The target is ribulose-phosphate 3-epimerase.

Target sequence: MVQAKIAPSLLAGDFANLEKEVGRMLKYGSDWLHVDVMDAQFVPNLTIGPIVVKAMRNHYTKEEAFFDCHLMVIEPERYIDQLADAGASLFCFHYEATEKHEEIISRAHEKGMLVGCALKPKTPVEVILPFVEKLDMVLVMTVEPGKGGQSFMPECLPKVEFLRKKYPTLNVEVDGGLSLKTVDAAADAGANVIVAGTAVFHAQSPEEVISGLRNSVMKAQETKPWFK

Starting minibinder: GGSLSPEEAKKLIEFLRKLYEKYERKAKEDPKNEFVYFQMMFLSRKSAEAVMEGDVEKAKENMRLLLMFMREHPKLADEEAMKKLEVLSQ

The two are predicted to dock like this:
Amino acid sequence: MVQAKIAPSLLAGDFANLEKEVGRMLKYGSDWLHVDVMDAQFVPNLTIGPIVVKAMRNHYTKEEAFFDCHLMVIEPERYIDQLADAGASLFCFHYEATEKHEEIISRAHEKGMLVGCALKPKTPVEVILPFVEKLDMVLVMTVEPGKGGQSFMPECLPKVEFLRKKYPTLNVEVDGGLSLKTVDAAADAGANVIVAGTAVFHAQSPEEVISGLRNSVMKAQETKPWFK
Amino acid sequence: GGSLSPEEAKKLIEFLRKLYEKYERKAKEDPKNEFVYFQMMFLSRKSAEAVMEGDVEKAKENMRLLLMFMREHPKLADEEAMKKLEVLSQ
Repeated sequence: MVQAKIAPSLLAGDFANLEKEVGRMLKYGSDWLHVDVMDAQFVPNLTIGPIVVKAMRNHYTKEEAFFDCHLMVIEPERYIDQLADAGASLFCFHYEATEKHEEIISRAHEKGMLVGCALKPKTPVEVILPFVEKLDMVLVMTVEPGKGGQSFMPECLPKVEFLRKKYPTLNVEVDGGLSLKTVDAAADAGANVIVAGTAVFHAQSPEEVISGLRNSVMKAQETKPWFK
Repeated sequence: GGSLSPEEAKKLIEFLRKLYEKYERKAKEDPKNEFVYFQMMFLSRKSAEAVMEGDVEKAKENMRLLLMFMREHPKLADEEAMKKLEVLSQ
């Protein structure tokens, strides 16, 4: 059985006040905090790295805050030790960013992190099947990584449903264009980890949005046989 | 207009249901291409669901996606169905 997990993307928050933003999202009932690490090489934007993750970790224990680190970087194997030392909870690398997939999984697990693998919209799900049972999570991108303002891509949902049907207990995360308007489609397909940025941070009531996103996943789990 | 008569909706749903069943059988017969057939099954079902909800534009969007996936895999897709989807999805 997988649990519904809501992971607000700190990218939509105030980077000058990340300690406060983490605290707010936890207060509003978030399960994970989605941390977007971009290197300006895998994607056009440059964001934050292990030093900033460490700064946030200095204010919140691993029991208080789960840092779901999404590495949109080339050669992600270079950052395993640094992110582990910084206190990341989950190390999510892009399949397309490296050839060293199983090495990364083994090393990140040895360092005490959970491990995820992300797929770009056009990357077929078959590419991860040789090692998917070693993963703690798969992130199915529903927009192209690294670009803001993109609309949710429902054509990515067959990958979500395929993974859910074959791997009933796998965490399946979706990231890109998630809101109260789009979450039902993702949840019905079998996603249980929902990343949302502006839909949460810029809402009149972020707490009500987080609750609504969670309720969509829980409702889908009650009505879809592949969760039981 | 932008709506389907009950008769048109019934015929479209039956066409989409038959596509779903066809690709479900093909997935069992050709497991190395399981995910490709799964994509076609998924979109056939979502298109039919949109028709049942009366959401013609959502049905057309899903049928356009279905056609796109079929065109990416012409050896595995039903050519007759692609021709029908091209007309039905505009």

Every structure and outcome here is a computer prediction, not a laboratory measurement.

Binder Phe69, on helix 3, only grazes the target's Glu155 and Pro158. What happens in a trial of Phe69 to Thr?

Result: Predicted affinity is higher, and this becomes the parent sequence, on which further mutations are made. Thr69 has no stable target contact, so the contacts do not explain the gain.

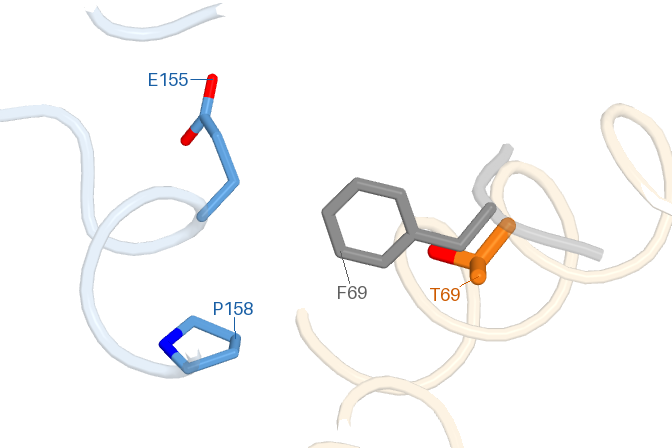
Phe69 to Thr, with the old side chain gray, the new one orange, and target Glu155 and Pro158 blue. Dashes in these pictures mark polar contacts in a single prediction; the text goes by what most predictions agree on, which may be fewer bonds.

On binder helix 2, Phe38 lies against target Glu161, Phe162 and Lys165, and Phe42 against Leu157, Pro158 and Glu161. How does Phe38 to His with Phe42 to Tyr fare?

Result: The pair is predicted to be strongly deleterious and is dropped. Both rings keep their neighbors, and His38 adds hydrogen bonds to the target backbone at Pro158 and Phe162. These may not repay the cost of pulling polar groups out of water.

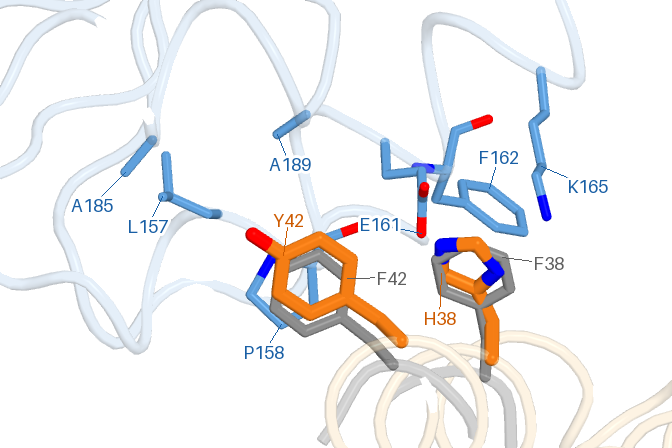
Phe38 to His and Phe42 to Tyr beside target Leu157, Pro158, Glu161, Phe162 and Lys165.

What if Phe38 to His comes instead with Leu65 to Phe, at a helix 3 position touching target Glu155?

Result: Predicted affinity is far lower, and the parent sequence stays. The binder has no reliable placement. His38 is a plausible cause, though it is not tested alone.

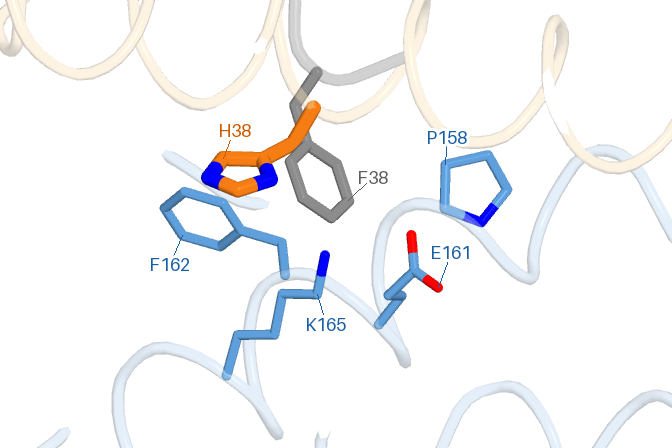
Phe38 to His near target Pro158, Glu161, Phe162 and Lys165.

Binder Gln39, beside those helix 2 rings, rests on target Pro158. What comes of combining Phe38 to Val, Gln39 to Arg and Phe42 to Asp?

Result: The variant underperforms badly in silico and is discarded, with no trustworthy docking. Two broad nonpolar surfaces are gone, and Asp42 may also repel target Glu161.

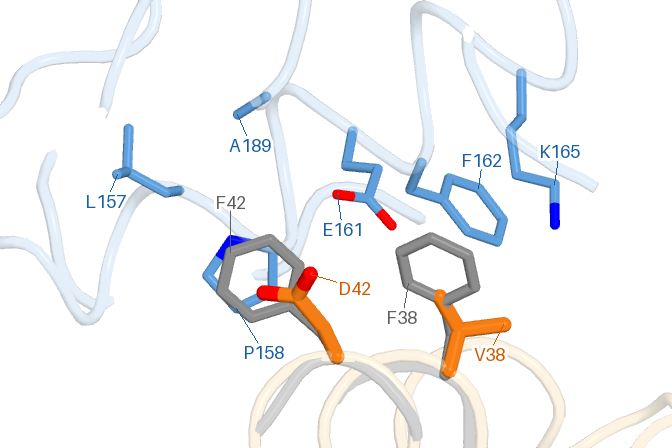
Phe38 to Val and Phe42 to Asp, laid onto the parent pose near target Leu157, Glu161 and Phe162.

Binder Phe35, on helix 2, nestles among target Val125, Glu126, Pro158, Lys159 and Phe162. What does Phe35 to Lys do?

Result: Predicted affinity falls steeply, so Phe35 stays. No convincing complex emerges, probably because a flexible, charged chain cannot fill the space of a flat ring.

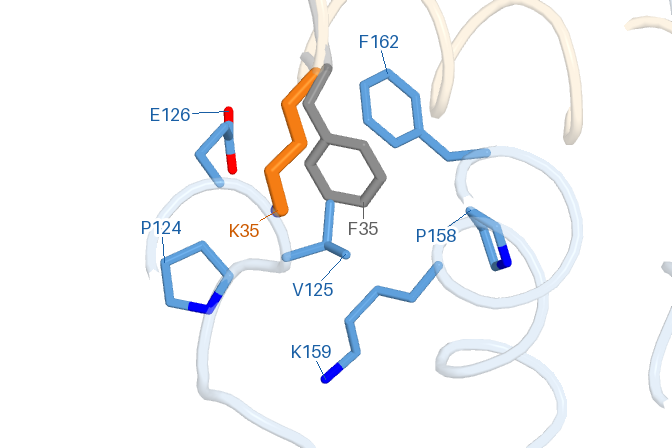
Phe35 to Lys, laid onto the parent pose among target Val125, Glu126, Pro158, Lys159 and Phe162.

Next door, binder Glu34 touches target Phe162 and forms a salt bridge with Lys166. What about Glu34 to Asp?

Result: The mutation is predicted to be highly deleterious and is rejected. The binder's placement becomes uncertain. Asp keeps the charge but is one carbon shorter, suggesting that reach matters, though its weaker preference for helices could contribute.

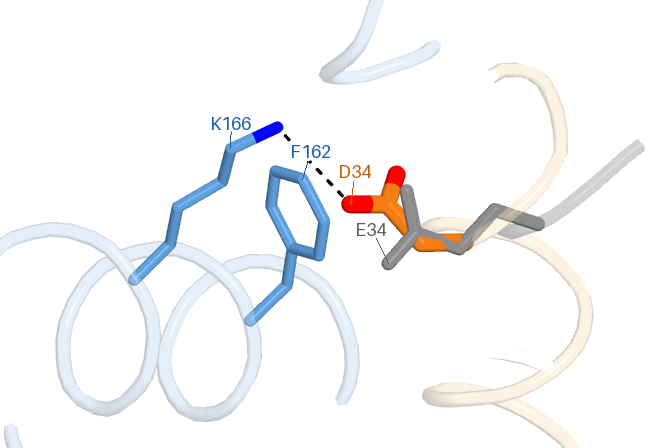
Glu34 to Asp beside target Phe162 and Lys166.

Binder Met63, on helix 3, has no lasting target contact. What happens when Met63 to Phe joins Phe38 to His and Phe42 to Tyr?

Result: Predicted affinity is much lower, and the parent sequence stands. His38 and Tyr42 keep their packing, His38 hydrogen bonds to the backbone of target Phe162, and Phe63 makes no steady contact. Binder Tyr20 gains a hydrogen bond to target Lys165, while binder Leu65 loses Glu155. Again, polar rings seem ill suited to this patch.

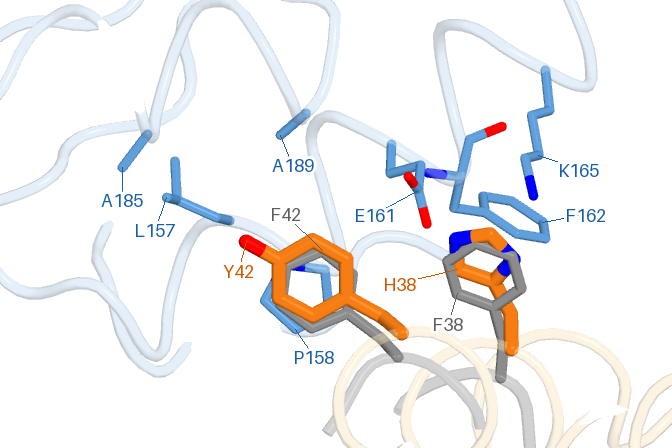
Phe38 to His and Phe42 to Tyr with target Leu157, Pro158, Glu161, Phe162 and Lys165.

Neither Ser5, in a binder loop, nor Thr69 holds onto the target. What follows from Ser5 to Thr with the reversion Thr69 to Phe?

Result: The pair underperforms in silico and is not kept. Phe69 touches target Glu155, while Thr5 finds no partner. This agrees with the first trial, although the contacts do not explain the loss.

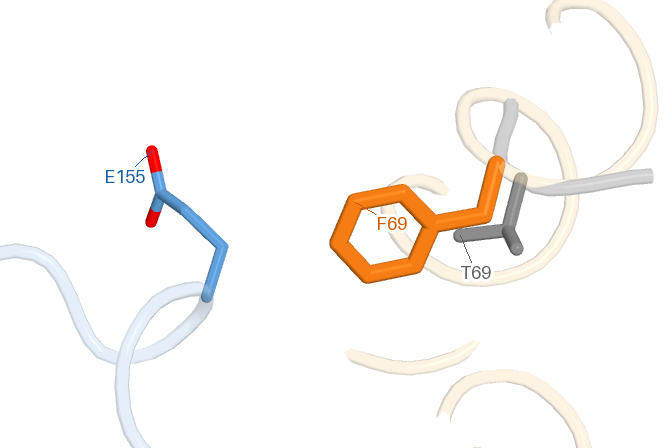
Thr69 to Phe beside target Glu155.

Binder Arg45, on helix 2, forms a salt bridge with target Glu161, which Phe42 also touches. How about Phe42 to Val with Arg45 to Val?

Result: Predicted affinity drops sharply, and both are discarded. The binder finds no dependable position. Small, branched Val probably replaces neither ring nor charge, and it fits helices poorly.

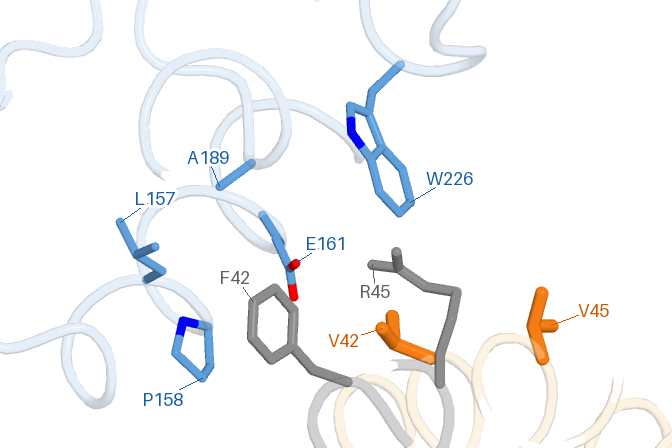
Phe42 to Val and Arg45 to Val near target Leu157, Pro158, Glu161 and Trp226.

Binder Lys11, Leu43 and Glu79, on helices 1, 2 and 4, lack steady target contacts. What do Lys11 to Glu, Leu43 to Thr and Glu79 to Lys do together?

Result: The set is predicted to be beneficial, and all three enter the parent sequence. None engages the target, so any effect is presumably indirect, perhaps through the binder's fold.

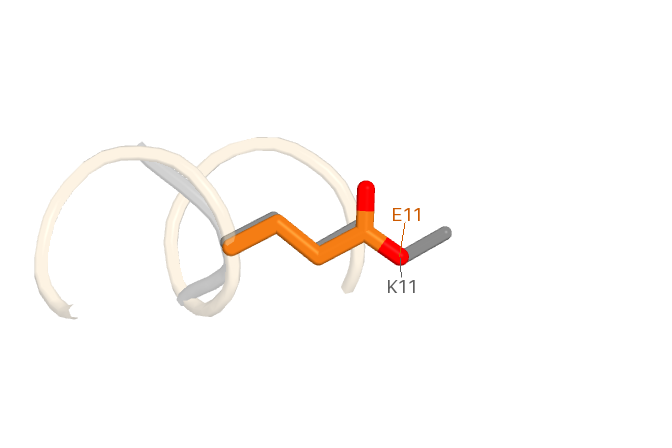
Lys11 to Glu, with no target residue near enough to draw.

Return to binder Phe35, between target Val125, Pro158 and Phe162. What does the nonpolar swap Phe35 to Leu bring?

Result: Predicted affinity is far lower, and Phe35 remains. As with Lys, no clear binding mode appears. Hydrophobicity alone seems insufficient without a ring's size and flatness.

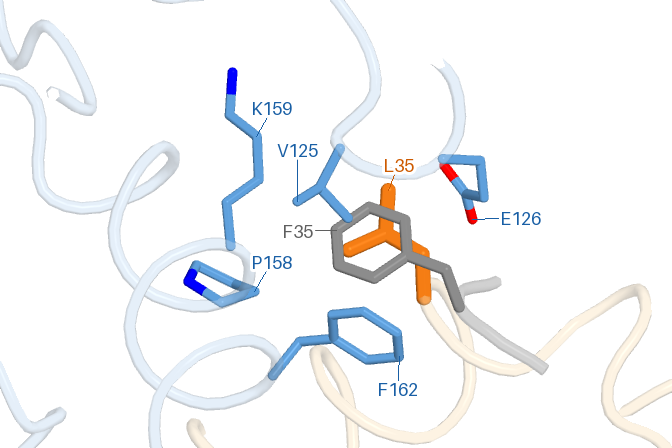
Phe35 to Leu among target Val125, Glu126, Pro158, Lys159 and Phe162.

Binder Glu34 and Arg45 pair with target Lys166 and Glu161, while Leu65 meets Glu155. What of Glu34 to Phe, Arg45 to Lys and Leu65 to Ala?

Result: The trio is predicted to be severely deleterious and is set aside. Its placement is unreliable. Losing the Glu34 salt bridge might suffice, but shortening the other two side chains could also matter.

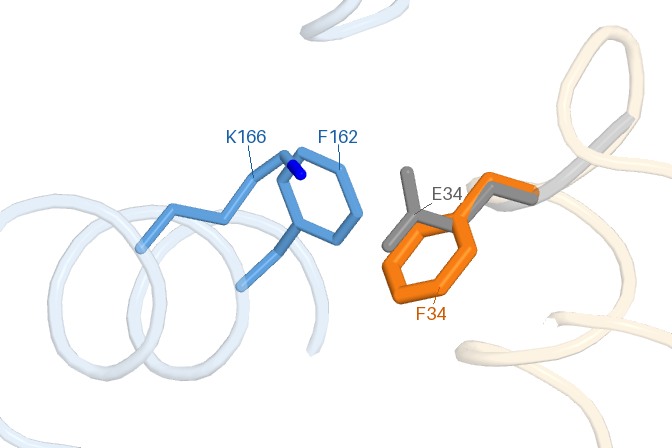
Glu34 to Phe, laid onto the parent pose beside target Phe162 and Lys166.

At those same positions, how do Glu34 to Asp, Arg45 to Val and Leu65 to Glu compare with the parent sequence?

Result: They greatly underperform in silico and are dropped, with no credible complex. Asp34 is already costly alone, Val45 cannot form a salt bridge, and Glu65 may repel target Glu155.

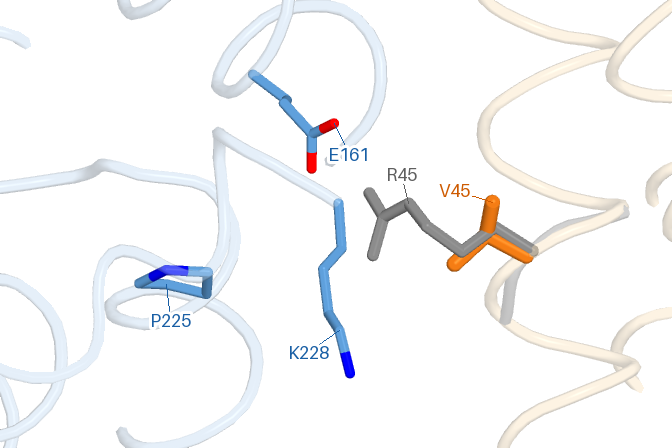
Arg45 to Val, laid onto the parent pose near target Glu161, Pro225 and Lys228.

What if the binder ring lying between target Val125 and Phe162 gains a hydroxyl, through Phe35 to Tyr?

Result: The mutation is predicted to be about neutral, and the parent sequence keeps Phe. Tyr35 preserves the packing and adds a hydrogen bond to the backbone of target Lys159. Given Lys and Leu, the aromatic ring appears to be what counts.

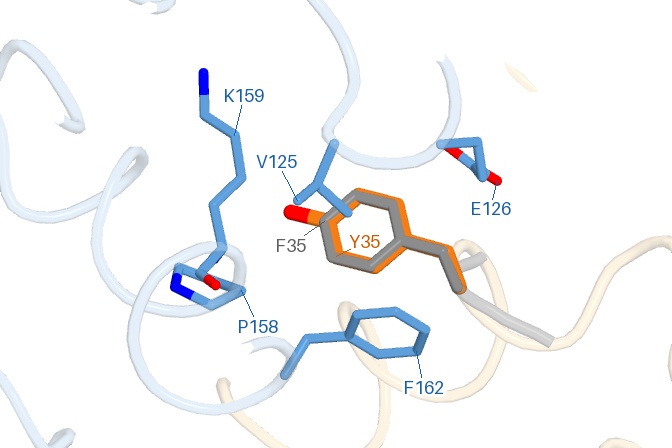
Phe35 to Tyr among target Val125, Glu126, Pro158, Lys159 and Phe162.

Binder Met40, on helix 2, makes no stable target contact, and neither does Thr69. What happens with Met40 to Phe plus Thr69 to Phe?

Result: Predicted affinity is much higher, and both join the parent sequence. Phe69 lies against target Glu155 and Pro158, binder Met68 now reaches Glu155, and Phe40 has no steady target partner. Since earlier trials favor Thr69, the ring's value seems to depend on context. Phe40 or the mutations adopted in between may help seat helix 3, but no trial separates them.

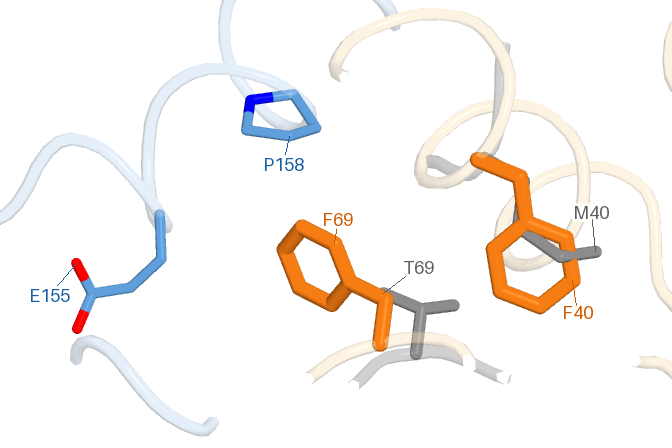
Met40 to Phe and Thr69 to Phe with target Glu155 and Pro158.

Binder Arg45 now touches target Trp226 and Phe227 as well as pairing with Glu161, while Leu16 and Arg17, on helix 1, have no lasting target contact. What do Leu16 to Ile, Arg17 to Phe and Arg45 to Met do?

Result: The combination is predicted to be strongly deleterious and is rejected. None of the new residues holds the target. The binder shifts, with Phe38 losing target Pro158 and Leu65 losing Glu155. The missing Arg45 contacts are the likeliest cause, though the helix 1 mutations may contribute.

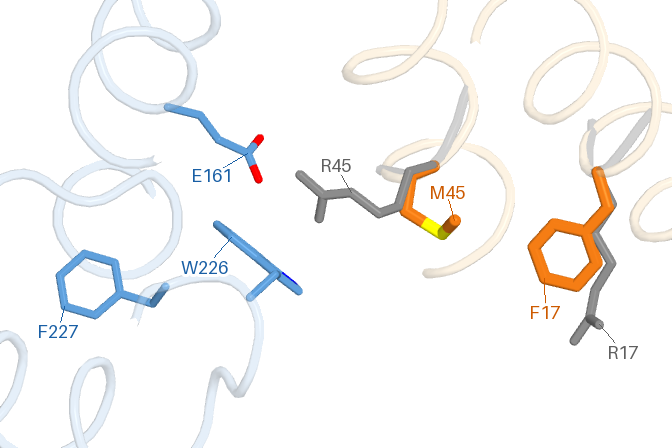
Arg45 to Met and Arg17 to Phe with target Glu161, Trp226 and Phe227.

The best design far outperforms the start in silico and has a confidently modelled interface. It carries Lys11 to Glu, Met40 to Phe, Leu43 to Thr and Glu79 to Lys, with Phe69 restored.

Final sequence: GGSLSPEEAKELIEFLRKLYEKYERKAKEDPKNEFVYFQFMFTSRKSAEAVMEGDVEKAKENMRLLLMFMREHPKLADKEAMKKLEVLSQ

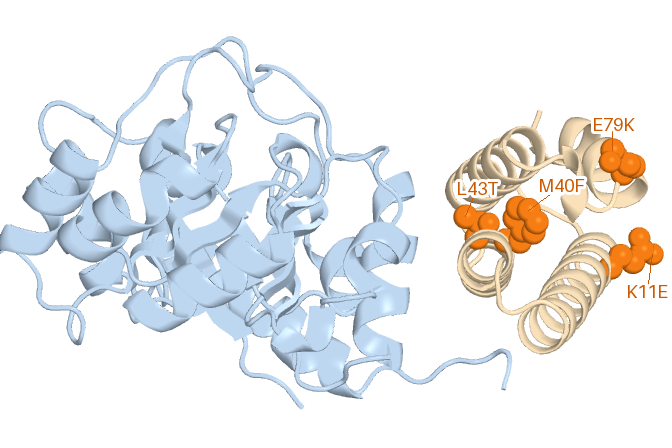
The final complex, with the target pale blue, the binder pale orange, and side chains that differ from the start as orange spheres.

What, then, does this target want? The predictions favor aromatic rings at binder positions 35, 38 and 42, covering the target helix around Pro158 and Phe162. Position 35 accepts Phe or Tyr, while 38 and 42 do best as Phe among the combinations tried. Long charged side chains flank the rings, with Glu34 reaching target Lys166 and Arg45 reaching Glu161, Trp226 and Phe227. Binder Leu65, Met68 and Phe69 add nonpolar packing around target Glu155, though Phe69 is favored only in the design carrying Phe40.

The predictions argue against removing the helix 2 rings, trading Phe38 and Phe42 for polar residues, and shortening or neutralizing the salt bridge partners. They also favor exploring beyond the interface, where all four net mutations lie.